The target was a DOMON-like domain-containing protein from Cyanobacteriota.

Target sequence: MAVPFLLKPFEPISDLAISGRVVRSQSALTVEYTLTGAVDELEVPPATSATPSRRDQLWQDTCFEVFIGIPDSTRYWEVNAAPNGDWNVYRFDDYRQAMVAESACQHVSSTWQSITKGYYLTLELSTGGWLAVDQPLELGISTVLKANSISYWALEHTGTEPDFHRRDSFSLVV

Starting minibinder: MKKYTEDAKQIMLLLLKKIAKQKGMTLEEIAEEADKDGELAAQIYLMTYKFIKDINEDDDSEKIGLELIEQLIEFDKQQ

Predicted starting complex, target first:
């Protein structure tokens, strides 16, 4: 079953919108983002690179993100997908603590596609082998957009600064 | 006029309600604004991109977006 979402910019922005949906299967979590509006100023490629790789610090440029929490646990993961196809998955023991690359994840598939007055990104994370099929997940969904300036988009902004790691912002359950 | 399955309408209606809430508007106010501002109608259509199988880049997105909003409002009344 697909769960739709609409991201909120931390600072007011009226000429762009980011929406999408989450689909969870027995072996994968798929997040689809649609970016629409005044997109001409975005510093992004027109399409996914032919040679994507696992990289750190993708959030320094446009980056689509999913945070995955386990109910009643401080453990969570951060999944990053850049428009060029570069990716990473980090595991945390608690809020911003003990960050390591998640070795159980060998690849995040993504596609980046130009559409009329917008872009579409599909992010697919294979979860077989490290997330149980029947394990409920609490998701945070967010995007860093780089244009003339950087804007921060999330399901919820629960602090006084942009902070996607705040567990009380993981408001989408699958 | 494009046609949608009931499952697609349910998902798109939920998204439309989220948009309305974020803007502080009723669905009827969204329809009125989309009728006045074709870019809003087109944006709403494009936000449902993967729900609509026969998306064509030549589509009149403003017209289709307004028709979608009106169909979703009618669908909501019938629930």
């Amino acid at each position: 079953m697909a769960v739709p979402f609409l991201l909120k910019p931390f600072e007011p922005i009226s000429d762009l919108a980011i929406s999408g949906r989450v689909v969870r299967s027995q072996s994968a979590l798929t997040v689809e983002y649609t970016l629409t509006g005044a997109v001409d100023e975005l510093e992004v490629p027109p399409a996914t690179s032919a040679t994507p790789s696992r990289r750190d610090q993708l959030w320094q440029d446009t980056c689509f993100e999913v945070f995955i929490g386990i109910p009643d646990s401080t453990r969570y993961w951060e999944v990053n997908a850049a428009p060029n196809g570069d990716w990473n998955v980090y595991r945390f023991d608690d809020y911003r603590q003990a960050m390591v690359a998640e070795s159980a994840c060998q690849h995040v598939s993504s596609t980046w596609q130009s559409i009329t007055k917008g872009y579409y990104l599909t992010l697919e994370l294979s979860t077989g082998g490290w997330l149980a099929v029947d394990q409920p997940l609490e998701l945070g969904i967010s995007t860093v957009l780089k244009a003339n300036s950087i804007s921060y988009w999330a399901l919820e902004h629960t602090g006084t600064e942009p902070d996607f790691h705040r567990r009380d912002s993981f408001s989408l359950v699958v | 006029m494009k046609k949608y399955t009931e499952d697609a309408k349910q998902i798109m209606l939920l998204l439309l309600k989220k948009i309305a809430k974020q803007k502080g508007m009723t669905l009827e106010e969204i329809a009125e604004e989309a009728d006045k501002d074709g870019e809003l109608a087109a944006q709403i259509y494009l936000m449902t991109y993967k729900f609509i199988k026969d998306i064509n880049e030549d589509d009149d997105s403003e017209k289709i977006g307004l028709e979608l909003i009106e169909q979703l409002i009618e669908f909501d009344k019938q629930q």

All structures and changes in binding described here were predictions, not measurements.

The first mutant, L15V, was predicted to impair binding severely. In the starting design, which served as the baseline, Leu15 of helix 1 lightly touched the target's Pro4, Phe5, Leu6 and Ser19. With valine, the binder could not be placed reliably. Valine is shorter and less suited to a helix, and either property may have mattered.

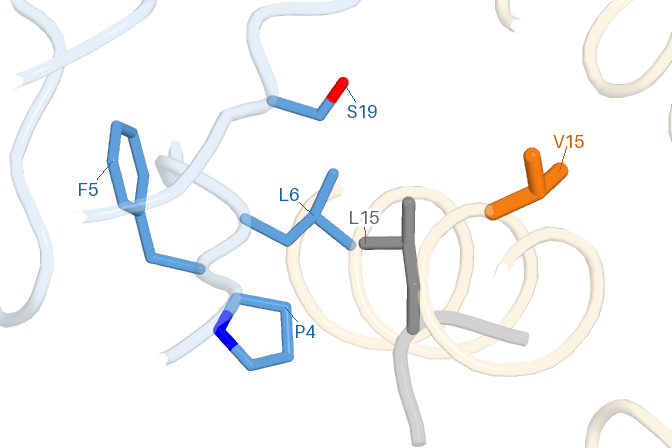
L15V on the baseline pose, with the old side chain gray, the new one orange, and target Pro4, Phe5, Leu6 and Ser19 blue. Throughout, dashed lines are the polar contacts of just the one model drawn; a bond that most other predictions lack is treated as absent in the text.

With M47W, predicted affinity fell sharply. Met47, in helix 3, had rested against target Ala17, and the mutant had no dependable binding mode. A rigid indole was probably too bulky to replace a flexible methionine against this strand.

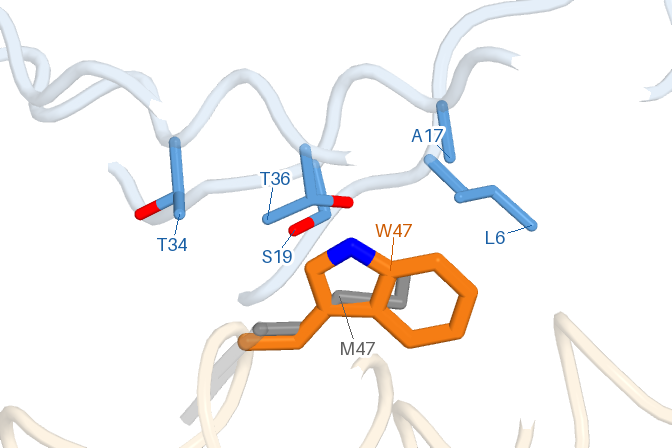
M47W overlaid on the baseline pose, near target Leu6, Ala17, Ser19, Thr34 and Thr36.

The double mutant L15V/K18H was far less likely to bind, by the model. Binder Lys18 had lain against target Phe5 and Leu6, but no convincing complex remained. Since L15V alone had done similar damage, the effect of histidine could not be judged.

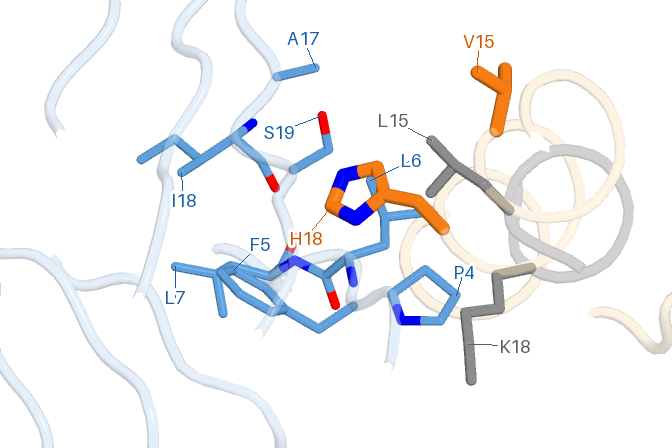
L15V/K18H on the baseline pose, beside target Pro4 to Leu7 and Ala17 to Ser19.

L14E was predicted to improve binding and became the baseline. Leucine and glutamate at this helix 1 position both packed against target Pro4, so the contacts did not explain the gain. Possibly a polar tip suited a partly exposed site.

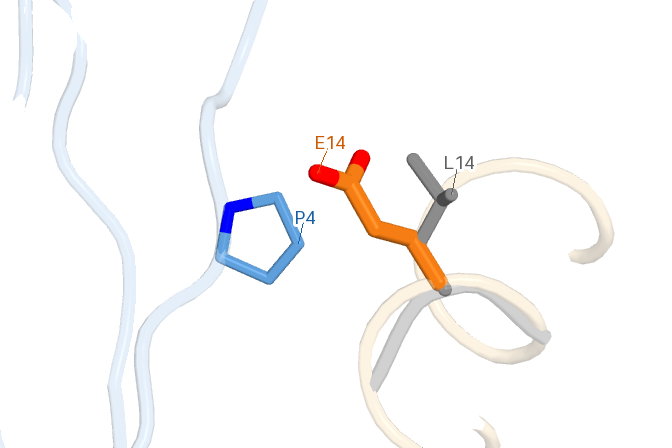
L14E next to target Pro4.

A31L left predicted binding about the same and was not kept. Neither residue at this helix 2 position made steady contact with the target, so the added hydrophobic surface presumably had nothing there to cover.

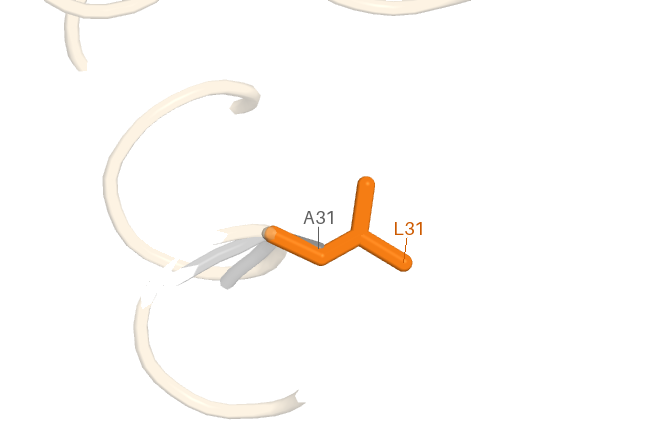
A31L, with no target residue near enough to show.

Predicted binding was weaker for I19A. Ile19, in helix 1, only grazed target Leu6 in the baseline, as did alanine. New packing of binder Leu46 against target Thr36 and Lys117 did not compensate. Isoleucine's hydrophobic bulk may have helped support the binder's own helices.

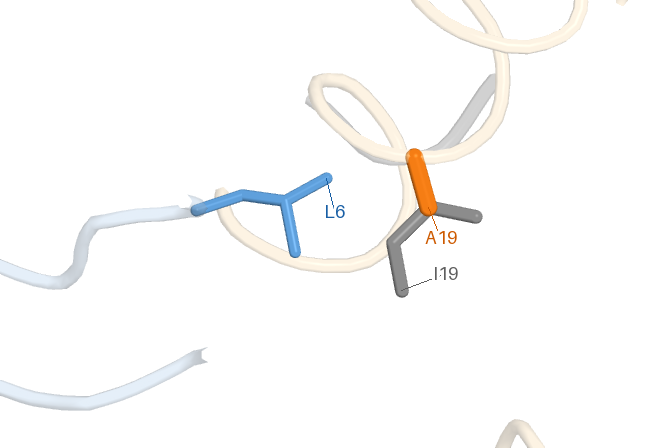
I19A beside target Leu6.

K18Y/F51Y was predicted to be highly damaging. Lys18 had met target Phe5 and Leu6, while Phe51, in helix 3, had leaned on target Arg21. The mutant gave no trustworthy pose, and the cost of a ring at position 18 could not be separated from that of a hydroxyl at 51.

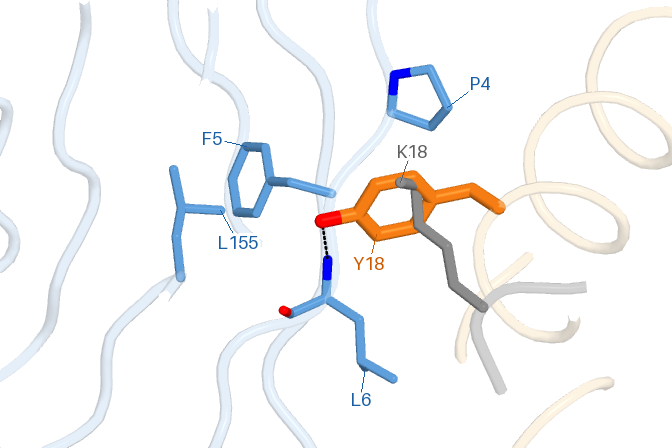
K18Y with target Pro4, Phe5, Leu6 and Leu155.

L15S made predicted binding far weaker. Leucine's light contacts with target Pro4 to Leu6 and Ser19 gave way to an uncertain placement of the whole binder. Like valine, serine probably left empty a space that leucine had filled.

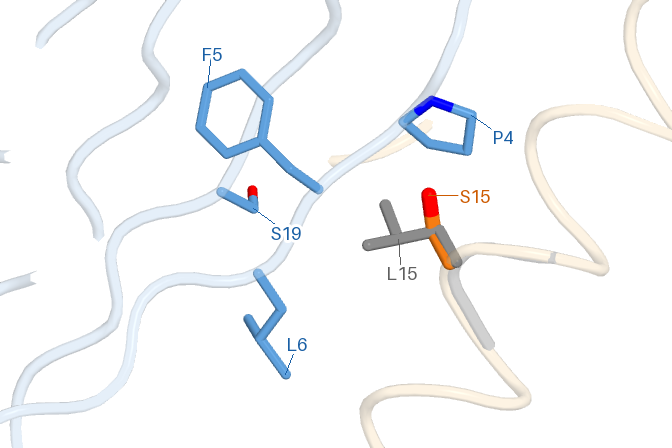
L15S laid onto the baseline pose, near target Pro4, Phe5, Leu6 and Ser19.

For Q43Y, predicted affinity fell steeply. Gln43, in helix 3, had formed a hydrogen bond with target Thr36, whereas the mutant had no reliable docked arrangement. The aromatic ring may not have fitted where the slimmer amide did.

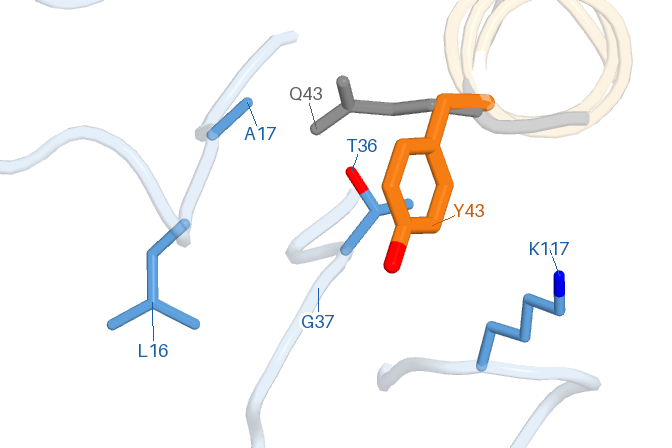
Q43Y among target Leu16, Ala17, Thr36, Gly37 and Lys117.

M47Y was predicted to impair binding greatly. The baseline's Met47 brushed target Leu6, Ala17, Ser19, Thr34 and Thr36, and tyrosine, like tryptophan, yielded no credible complex. Together the two mutants suggested a confined site with little room for a large ring.

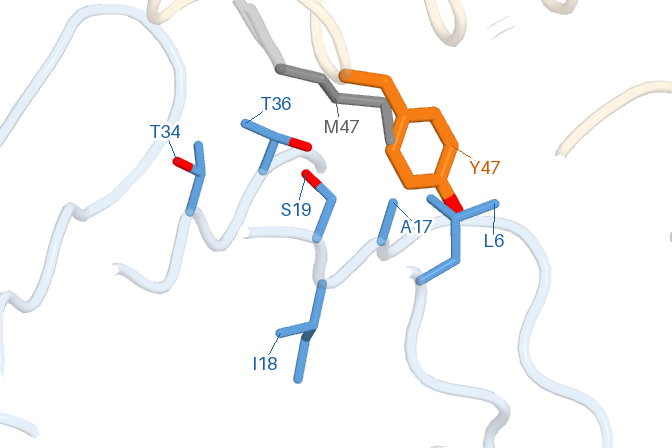
M47Y facing target Leu6, Ala17 to Ser19, Thr34 and Thr36.

Q22W was predicted to be tolerated, without clear benefit, and the baseline stayed. Gln22, in helix 1, had packed against target Leu6, and tryptophan reached Lys8 and Pro9 as well. However, binder Lys18 lost its packing against target Leu6, so the changes may have cancelled.

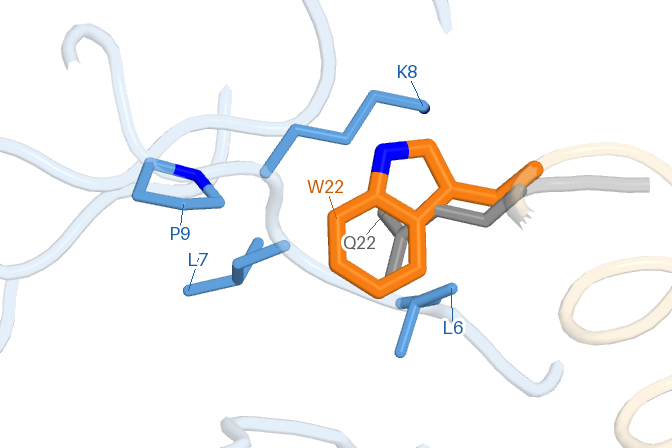
Q22W alongside target Leu6, Leu7, Lys8 and Pro9.

By the model, L15Q was much less likely to bind. Glutamine is close to leucine in size, yet it too left the binder without a well-defined pose. The space by target Pro4, Phe5, Leu6 and Ser19 apparently called for both leucine's shape and its nonpolar character.

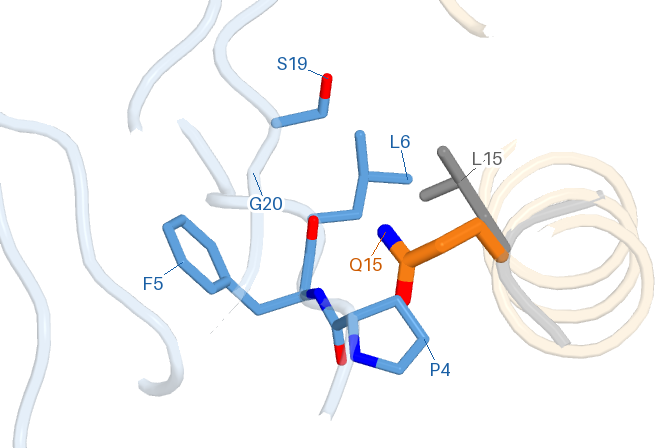
L15Q superimposed on the baseline pose, with target Pro4 to Leu6, Ser19 and Gly20.

I19T brought a large fall in predicted affinity. Isoleucine had made only slight contact with target Leu6, but with threonine the complex could not be modelled confidently. Threonine fared worse than alanine, perhaps because it both removed bulk and put a hydroxyl in nonpolar surroundings.

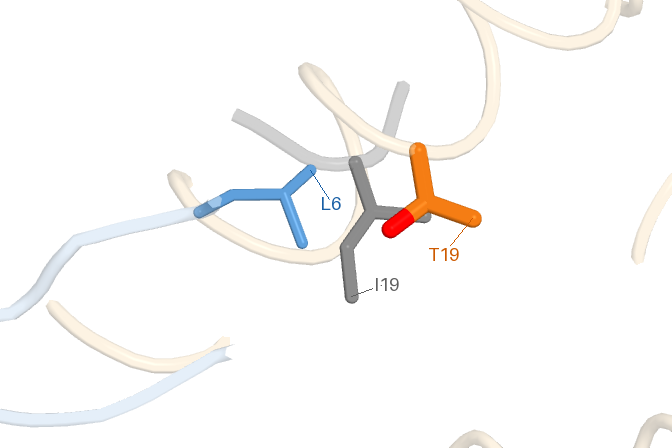
I19T close to target Leu6.

I11G/K18L was predicted to be advantageous, and both mutations joined L14E in the baseline. Ile11, in helix 1, had packed against target Pro4, which glycine hardly reached. Leu18 kept lysine's contacts with target Phe5 and Leu6. An uncharged side chain plausibly suited that hydrophobic pair better, but neither mutation was tested alone, so neither could take the credit.

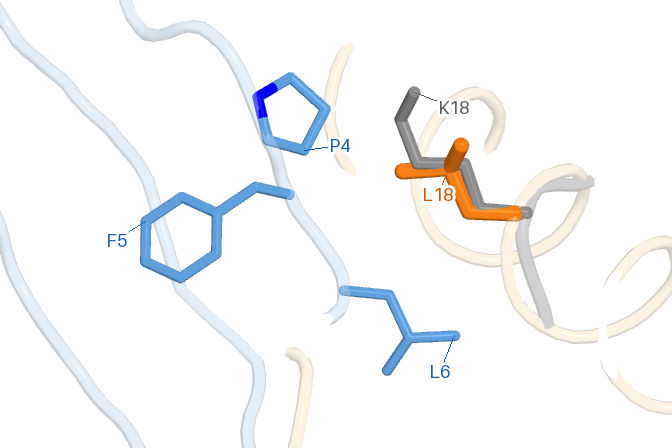
K18L against target Pro4, Phe5 and Leu6.

With K50S, predicted binding was much stronger, and the mutation was carried forward. Lys50, in helix 3, had packed against target Arg21, Glu32 and Tyr120. Serine kept only the packing and backbone hydrogen bond with Arg21. Elsewhere, binder Leu15 settled against target Ser19, and binder Leu46 against target Thr116 and Lys117, while hydrogen bonds from binder Gln22 to the target's Leu7 backbone and from binder Gln43 to target Thr36 disappeared. Removing a long, positive side chain beside arginine may have eased crowding and repulsion, letting the helices seat better.

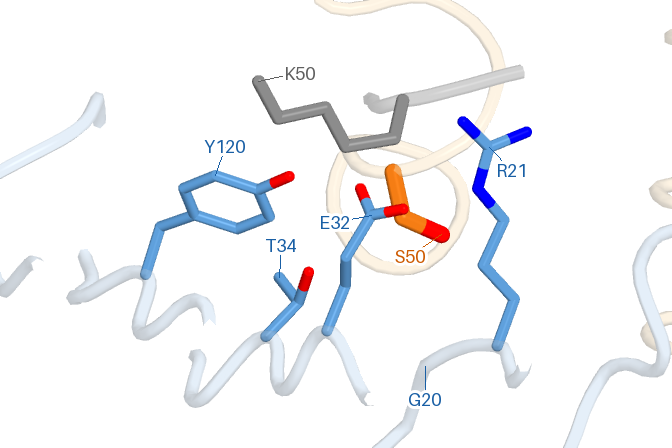
K50S with target Gly20, Arg21, Glu32, Thr34 and Tyr120.

F51Y/K53Y was predicted to impair binding. Phe51 had contacted target Pro4 and Arg21, and tyrosine kept only Arg21. Lys53, in a binder loop, had packed against target Tyr120 and formed a salt bridge with Glu32, though near the like-charged Arg21. Tyr53 kept that packing and hydrogen-bonded to all three. Binder Leu18 also gained contact with target Pro4, and binder Tyr49 a hydrogen bond to target Gln113. Losing the salt bridge or Phe51's contact with proline may have outweighed these additions, but the two mutations could not be disentangled.

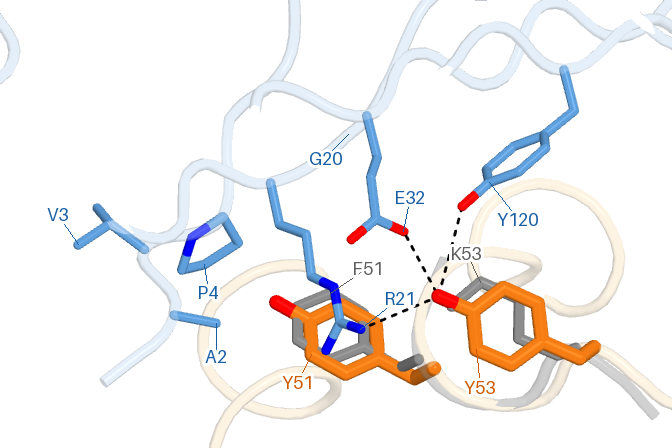
F51Y/K53Y near target Pro4, Arg21, Glu32 and Tyr120.

S50D was predicted to be severely damaging. Aspartate preserved serine's interactions with target Arg21, adding packing against Gly20 and a hydrogen bond to Thr34, but it brought a negative charge close to target Glu32. With both charges present on the target here, a small neutral residue seemed to fit better than either lysine or aspartate.

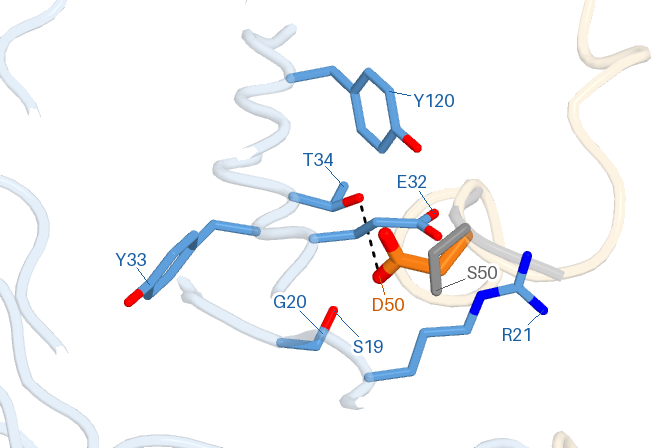
S50D beside target Gly20, Arg21, Glu32 and Thr34.

E14T made no appreciable difference to predicted affinity, so Glu14 stayed. Threonine packed against target Pro4 just as glutamate had, suggesting that the earlier gain over leucine did not require a negative charge.

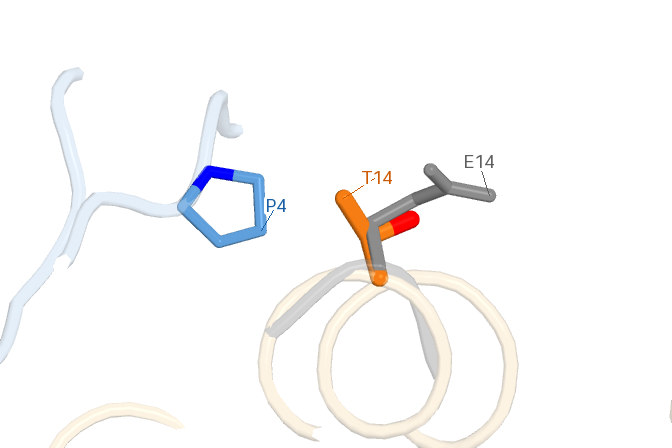
E14T adjacent to target Pro4.

The best design overall carried I11G/L14E/K18L/K50S. Its predicted binding was far stronger than that of the start, and its interface was modelled with confidence.

Final sequence: MKKYTEDAKQGMLELLKLIAKQKGMTLEEIAEEADKDGELAAQIYLMTYSFIKDINEDDDSEKIGLELIEQLIEFDKQQ

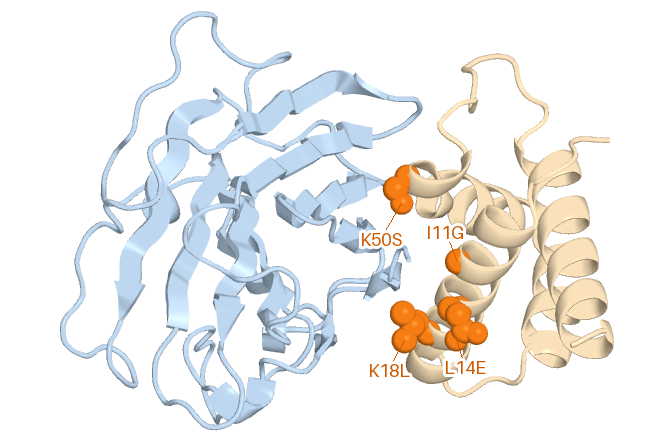
The final complex, with the target pale blue, the binder pale orange and the side chains that differ from the start as orange spheres.

The predictions favored a binder that held this target with two helices. On helix 1, Leu15 met target Ser19, Leu18 covered target Phe5 and Leu6, and Ile19 and Gln22 also lay against Leu6. Leucine at 15 and isoleucine at 19 were preferred to every replacement tried, even when their contacts looked slight. Position 14, against target Pro4, did best with a polar residue, while Leu18 and Gly11 were supported only as a pair.

On helix 3, the model favored flexible Met47 against target Ala17 and Ser19, and small, neutral Ser50 against target Arg21. Around them, binder Leu46 contacted target Thr116 and Lys117, binder Tyr49 covered target Thr34, Ile115 and Tyr120, and binder Phe51 spanned target Pro4 and Arg21. In the following loop, Lys53 paired with target Glu32, and Glu57 made a backbone hydrogen bond with target Thr116. The predictions argued against large aromatic residues at 43 and 47, smaller or polar ones at 15 and 19, either charge at 50, and paired tyrosines at 18 and 51 or at 51 and 53. Extra contacts alone did not ensure stronger predicted binding.